The starting design is a 78-residue helical minibinder that rests its second and third helices against the bacterial phosphocarrier protein HPr. All structures and binding effects described here are computed, not measured.

Target sequence: MTRKPHAQQPANGHAVVKDLTIVNRFGIHARPAALFVRTASQFACDIEVEKNGSTVSAKSIMGLLTLEGSQGSVIRIRARGADAKEAVAALQELIEKKFYED

Starting binder: MSAEEIRRLFRELAEEVEEFLEEKGEEITPEDRFFLEKIIKESRRVVPEIISDEELDIYLDVYRELYRFFERVRRKLQ

The two are predicted to dock like this:
Amino acid sequence: MTRKPHAQQPANGHAVVKDLTIVNRFGIHARPAALFVRTASQFACDIEVEKNGSTVSAKSIMGLLTLEGSQGSVIRIRARGADAKEAVAALQELIEKKFYED
Amino acid sequence: MSAEEIRRLFRELAEEVEEFLEEKGEEITPEDRFFLEKIIKESRRVVPEIISDEELDIYLDVYRELYRFFERVRRKLQ
């Protein structure tokens, strides 16, 4: 008679995906990496960043530093979870504002 | 904490990682060596002239993450 409401949800390949160009002069060095992680960590979803075949967690400063996200490079953000759209929007805004580096 | 103190923290981390690589170099996997060399490089690039309280917290987040990763590698070889 009664089913548990959470029976089963299959994993879901539904991801919000966006390609963004790094526009700040020095790219993703220590300070931008920390800001990226602070922003991503506000959200519960899983967030990955990919560049040139390498994929790292958006919630790892060390991971982001290894991507070598220089000015002009394109990164792909993949977010999965209920707040994924909001997460991608926040990260897009951070990148478009050049990590608040003038 | 002052900008000079932040620069000193990161310089000391870079020096400590370099000393570890010199002492244990052949025991360190190529993958771990790549990350440790990245820690050295990024630590040496931390050269703020003036630091606000907000930027201090940001740099401390970086320092703690880099140091934690270094400690994990060091512990594997201890």

On binder helix 2, Phe34, Phe35, Lys38, Ile39 and Glu42 cover a patch formed by target Met62, Leu65 and Thr66. Helix 3 lies across target Ala30, Arg31, Leu35, Arg38, Ile61 and Met62. Binder Glu55 and Asp61 form salt bridges with target Arg31 and Arg38, respectively. Each variant alters the binder and is compared with the baseline, the best design so far.

## Variant 1: K38A+R45H+E55G

Binder Lys38 contacts target Met62, Leu65 and Thr66, Arg45 grazes target Phe26 and His29, and Glu55 pairs with target Arg31. The variant scores far below the baseline. The binder adopts a different pose, with Ala38 just reaching target Ile61 and the other new residues making no lasting contact. Lost packing and charge pairing may both contribute.

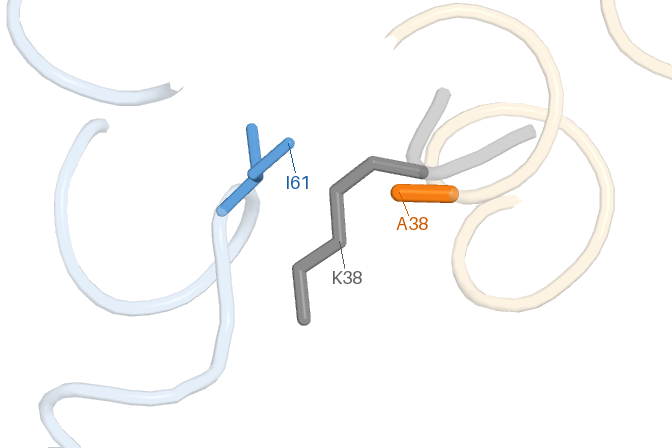
K38A near target Ile61, with the old binder laid onto the new pose (old side chain gray, new orange, target residues blue). Dashes in these pictures mark polar contacts in a single prediction; the discussion ignores those that don't recur across predictions.

## Variant 2: I58L+E65M+L66V

Binder Ile58 rests on target Arg31, Leu35 and Arg38, and Glu65 on target Ile61, while Leu66 skims target Met62 and Leu65. The predicted loss is large. Binder Leu58 and Met65 keep the same partners, and Val66 only brushes target Met62. These modest differences do not explain the size of the loss.

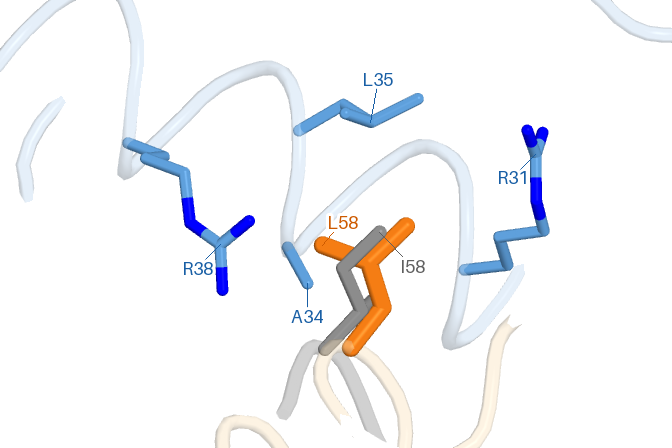
I58L among target Arg31, Ala34, Leu35 and Arg38.

## Variant 3: I39T+D57S+D61Q

Binder Ile39 lies against target Met62, while the Asp57 backbone and Asp61 carboxylate engage target Arg38. The modelled interaction gets weaker. Binder Thr39 hardly reaches the methionine, and Ser57 and Gln61 hydrogen-bond to the arginine. Neutral hydrogen bonds may not make up for the lost salt bridge and nonpolar contact.

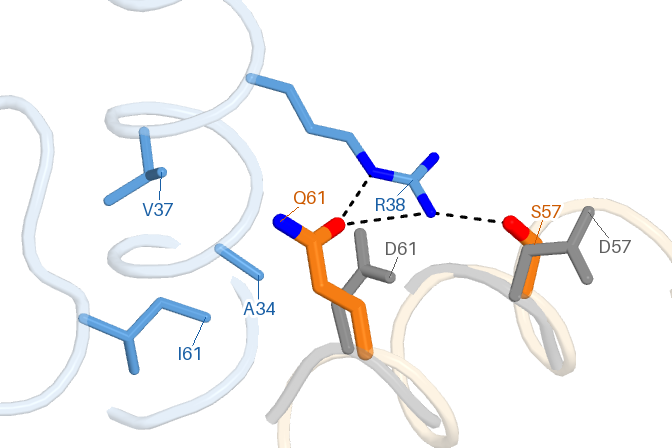
D61Q and D57S with target Ala34, Val37, Arg38 and Ile61.

## Variant 4: R45K

Binder Arg45 has only marginal contact with target Phe26 and His29. Lysine scores level with the baseline and is not kept. It makes no persistent contact, but there was probably little to lose.

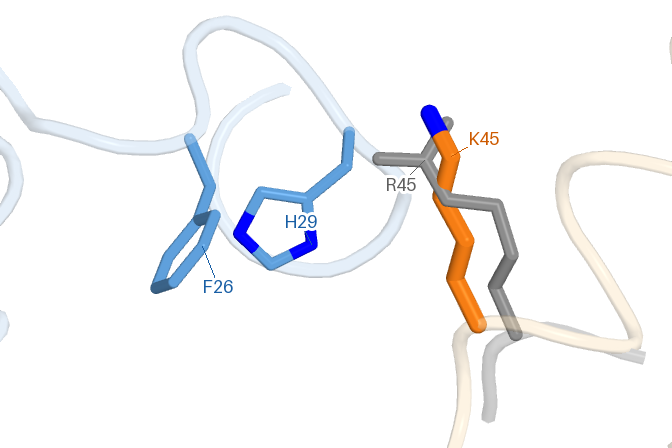
R45K near target Phe26 and His29.

## Variant 5: R45Y

The same binder arginine, at the edge of target Phe26 and His29, becomes tyrosine. The modelled interaction is essentially unchanged, and the baseline stands. The ring settles against both residues, and binder Glu42 gains a hydrogen bond to the target Ala30 backbone, so added contacts need not bring a predicted gain.

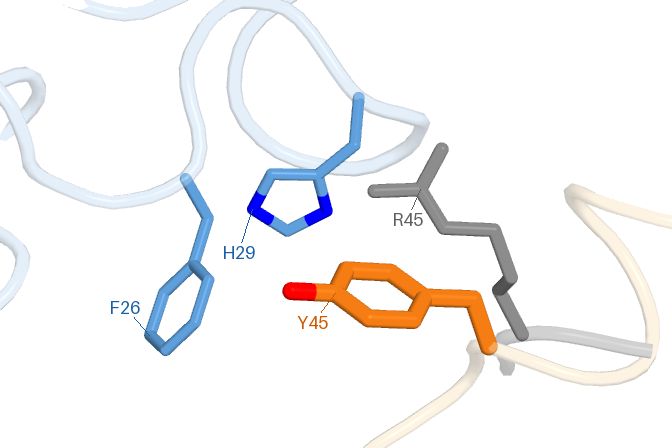
R45Y beside target Phe26 and His29.

## Variant 6: I39Y+D57S+F69I

Binder Ile39 and Phe69 touch target Met62, and the Asp57 backbone bonds to target Arg38. The combination is computed to be strongly unfavorable. Those partners remain, with Tyr39 also reaching target Leu65, but binder Lys38 leaves target Met62 and Ile58 leaves target Arg31. Redistributed bulk may fit poorly around the methionine, though no substitution is isolated.

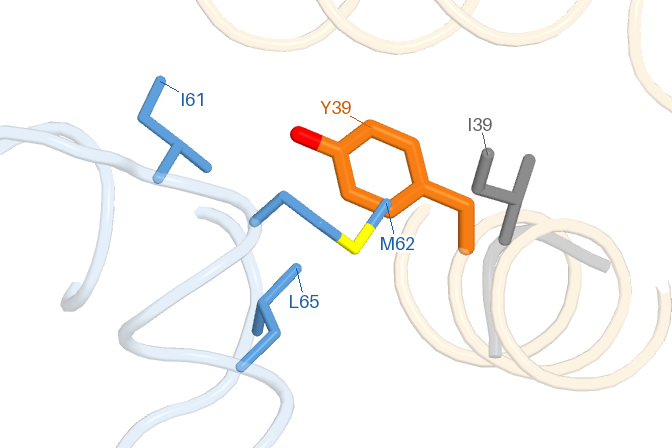
I39Y with target Ile61, Met62 and Leu65.

## Variant 7: F35K

Binder Phe35 sits on target Met62 and Thr66. Lysine brings a predicted gain, and F35K enters the baseline. It keeps both partners, presumably through its aliphatic stem. Binder Glu42 gains contact with target His29 and the Ala30 backbone, and Arg45 with target Phe26, while some contacts elsewhere lapse. The benefit may come from helix 2 settling differently.

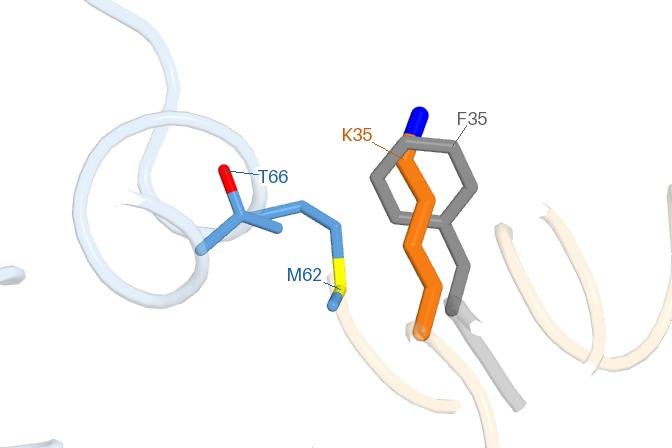
F35K beside target Met62 and Thr66.

## Variant 8: E16R

Binder Glu16, on helix 1, has no stable target contact. Reversing its charge is computed to be neutral, and the substitution is dropped. Arg16 is also off the interface, which likely explains the result despite some contact shifts elsewhere.

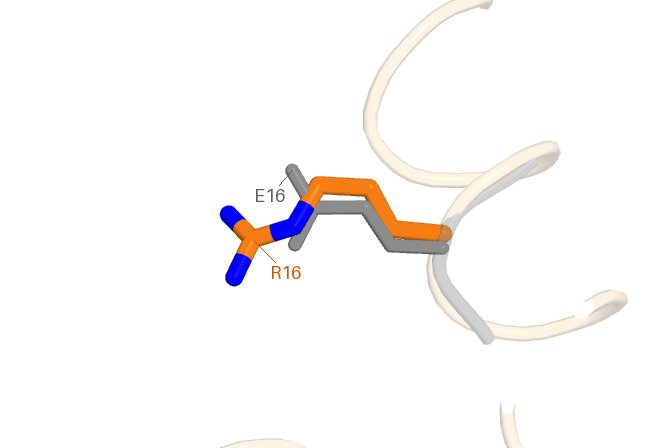
E16R, with no target residue near enough to draw.

## Variant 9: K38R

In this baseline, binder Lys38 lies along target Leu65 and forms a salt bridge with target Glu68. Arginine scores below it. The new side chain still touches the leucine and bonds to its backbone, but the salt bridge is gone. Side-chain geometry therefore seems to matter as well as charge.

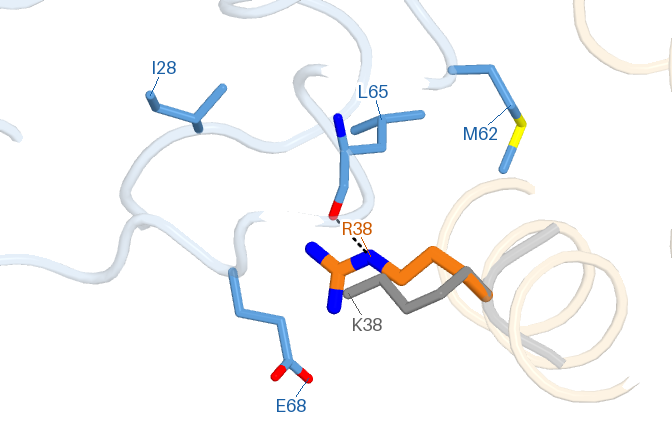
K38R with target Ile28, Met62, Leu65 and Glu68.

## Variant 10: E65R

Binder Glu65 touches target Ile61 and hydrogen-bonds to the backbone of target Ile61 and Met62. The result is a predicted loss. Arginine retains the packing without the hydrogen bonds. These target residues begin a helix, where exposed backbone amides probably prefer an acceptor such as a carboxylate.

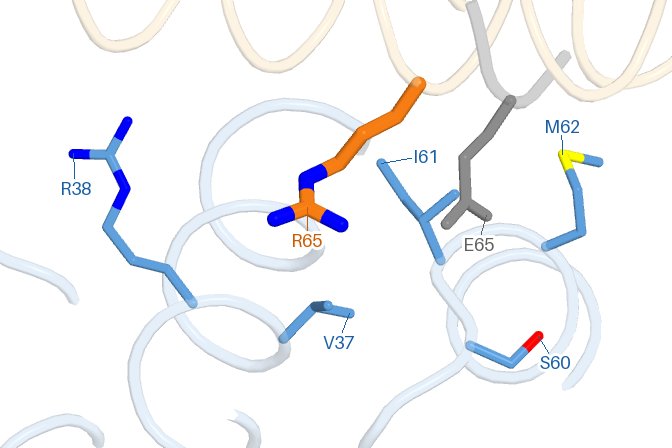
E65R near target Val37, Arg38, Ser60, Ile61 and Met62.

## Variant 11: M1P+I28M+V62I

Binder Met1 and Ile28 lack lasting target contacts, while Val62 meets target Ala30 and Ile61. The variant scores above the baseline, and all three substitutions are carried forward. Binder Ile62 now rests on target Ala30 and Ala34, while Pro1 and Met28 stay off the interface. Better filling beside the small alanines is plausible, but V62I is not tested alone.

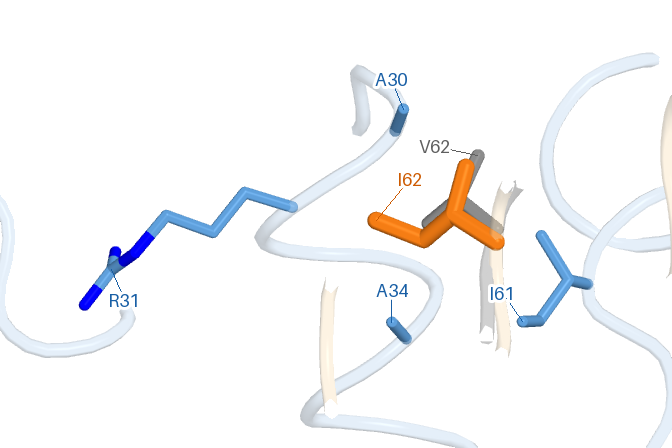
V62I among target Ala30, Arg31, Ala34 and Ile61.

## Variant 12: R45I+D57V+D61E

Binder Arg45 leans on target His29, and Asp57 and Asp61 hold target Arg38. Replacing them is computed to be unfavorable. The new residues make only glancing contacts, and binder Glu65 loses its bonds to the target backbone. The cost may be spread across these polar interactions.

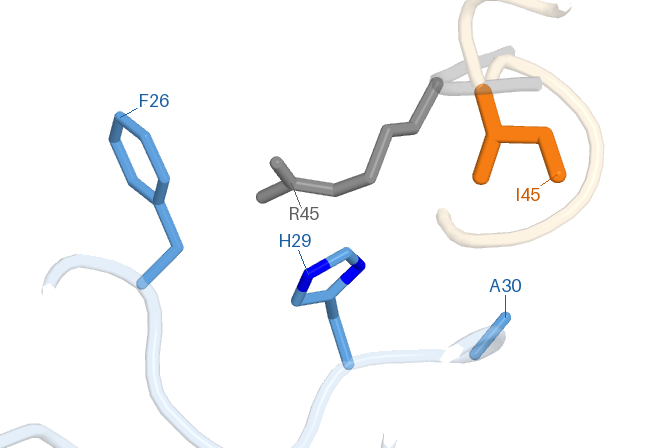
R45I near target Phe26, His29 and Ala30.

## Variant 13: E42R

Binder Glu42 nestles among target His29, Ala30 and Leu65, hydrogen-bonding to the alanine's backbone. With arginine, the modelled interaction gets much weaker. The binder can no longer be placed reliably, so its new contacts are unknown. A long cation probably cannot replace the carboxylate as a hydrogen-bond acceptor.

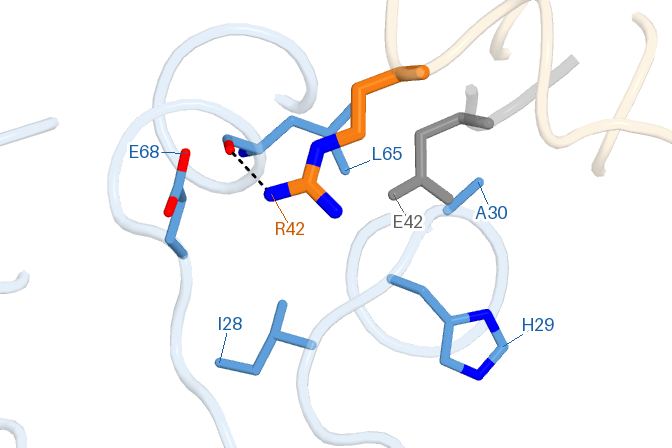
E42R with target Ile28, His29, Ala30, Leu65 and Glu68.

## Variant 14: E65L

Binder Glu65 now hydrogen-bonds to target Ser60 as well as the backbone of target Ile61 and Met62. Leucine produces a large predicted loss. It keeps only packing against the isoleucine, suggesting that nonpolar contact cannot stand in for this polar network.

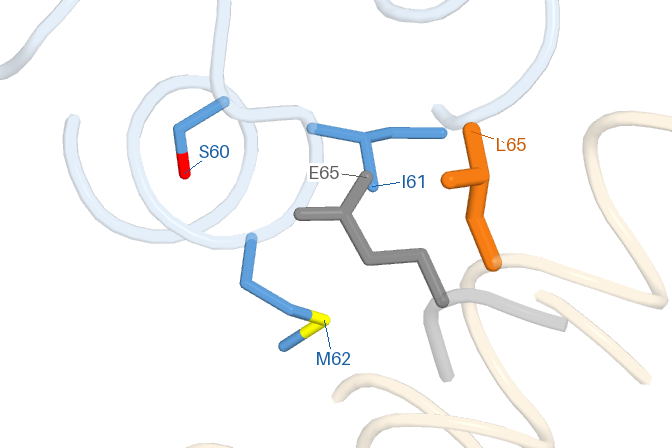
E65L beside target Ser60, Ile61 and Met62.

## Variant 15: E42K

Lysine replaces binder Glu42, which contacts target His29, Leu65 and the Ala30 backbone. This variant scores far below the baseline. As with arginine, no dependable pose emerges, supporting the inference that positive charge is unsuitable here.

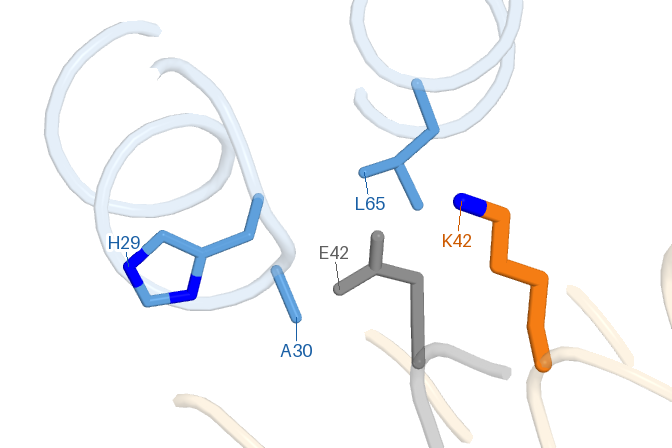
E42K near target His29, Ala30 and Leu65.

## Variant 16: E65Y

Binder Glu65, bonded to target Ser60, Ile61 and Met62, becomes tyrosine. The substitution is computed to be highly unfavorable. Tyrosine lies against target Ile61 and Met62 and even bonds to the latter's backbone. A hydroxyl on a bulky ring apparently cannot reproduce the carboxylate's fuller network.

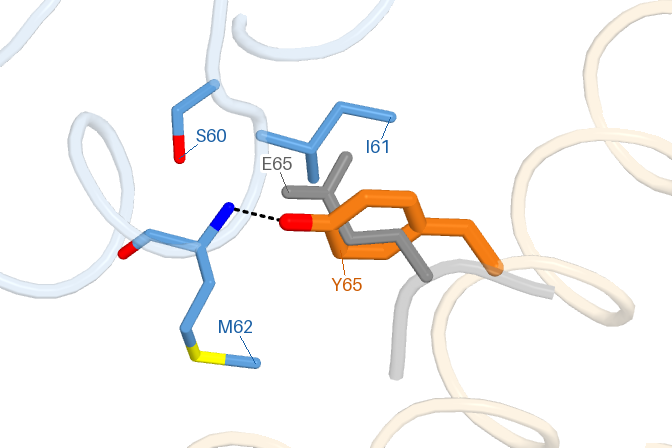
E65Y with target Ser60, Ile61 and Met62.

## Variant 17: L66F

Binder Leu66 is in light contact with target Met62 and Leu65. With phenylalanine the modelled interaction gets stronger, and L66F joins the baseline. The ring packs against both residues, and binder Ile58 gains contact with target Leu35. The larger side chain likely fills nonpolar space that leucine leaves open.

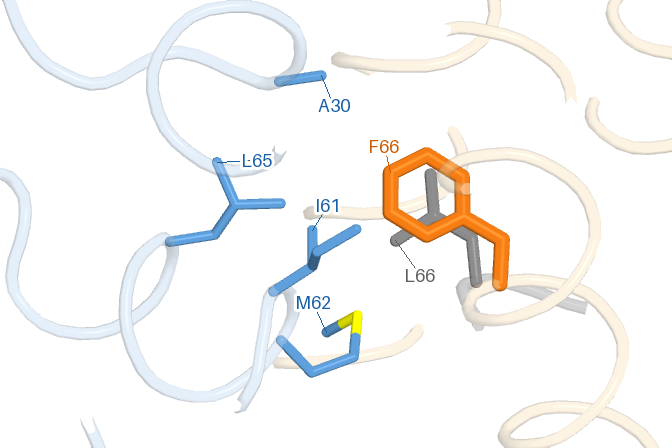
L66F among target Ala30, Ile61, Met62 and Leu65.

## Variant 18: K38F+E42Y+I58F

Binder Lys38 pairs with target Glu68, Glu42 bonds to the target Ala30 backbone, and Ile58 touches target Leu35 and Arg38. A large predicted loss follows. Binder Phe38 and Tyr42 both meet target Leu65, and Phe58 meets target Arg31, Ala34 and Arg38. Although binder Lys41 takes over the salt bridge, the backbone bond disappears. That loss and the added bulk may both matter.

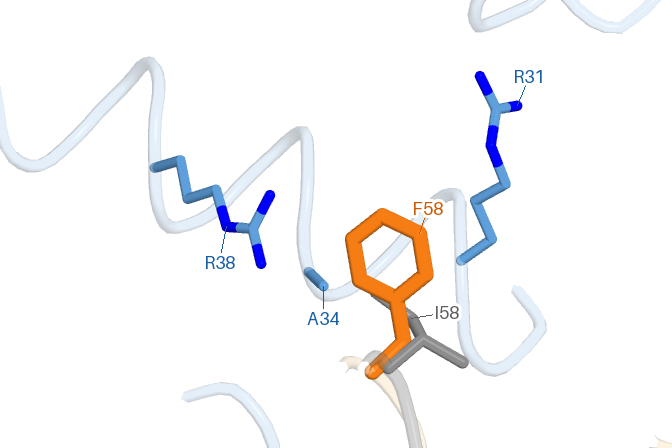
I58F near target Arg31, Ala34 and Arg38, with the old binder laid onto the new pose.

## Variant 19: R45V+I58D+Y59D

Binder Arg45 engages target Phe26 and His29, Ile58 rests on target Leu35 and Arg38, and Tyr59 grazes target Arg31. Together the substitutions score far below the baseline. Binder Val45 loses contact, while Asp58 and Asp59 form salt bridges with target Arg38 and Arg31, respectively. The new charge pairs seemingly fail to repay the lost packing.

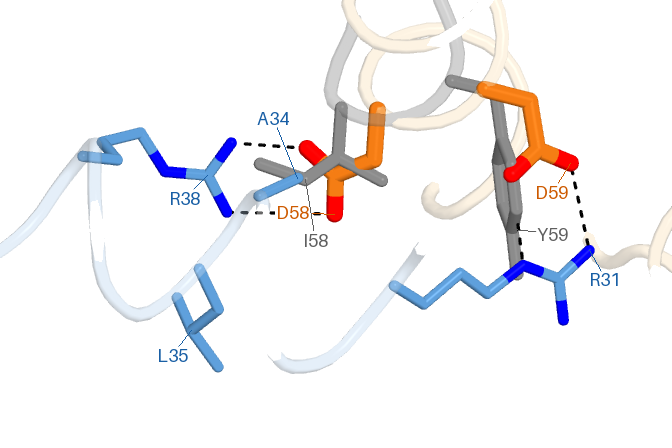
I58D and Y59D with target Arg31, Ala34, Leu35 and Arg38.

## The resulting design

The best design is variant 17, carrying M1P+I28M+F35K+V62I+L66F. It scores far above the start, and its interface is predicted with confidence.

Final binder: PSAEEIRRLFRELAEEVEEFLEEKGEEMTPEDRFKLEKIIKESRRVVPEIISDEELDIYLDIYREFYRFFERVRRKLQ

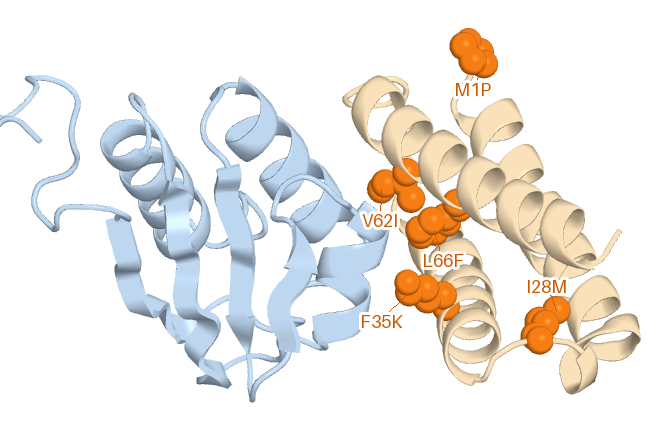
The final complex, with the target pale blue, the binder pale orange and side chains that differ from the start as orange spheres.

The predictions most clearly favor glutamate at binder positions 42 and 65, facing the target backbone at Ala30 and at Ile61 and Met62. The nonpolar patch at target Met62 and Leu65 suits an aromatic ring at binder position 66, with Ile39 and Phe34 covering the methionine and nearby target Thr66. On the binder, lysine is preferred to phenylalanine at 35, and to arginine at 38, where it reaches target Glu68.

Combined substitutions give less certain support for isoleucine at binder positions 58 and 62, and for acids at 55, 57 and 61 facing target Arg31 and Arg38. Binder position 45 tolerates lysine or tyrosine, at least in the starting design. The predictions argue against positive charge at binder position 42, against basic, aliphatic or aromatic replacements at 65 and, more tentatively, against trading the packing at 58 for another salt bridge.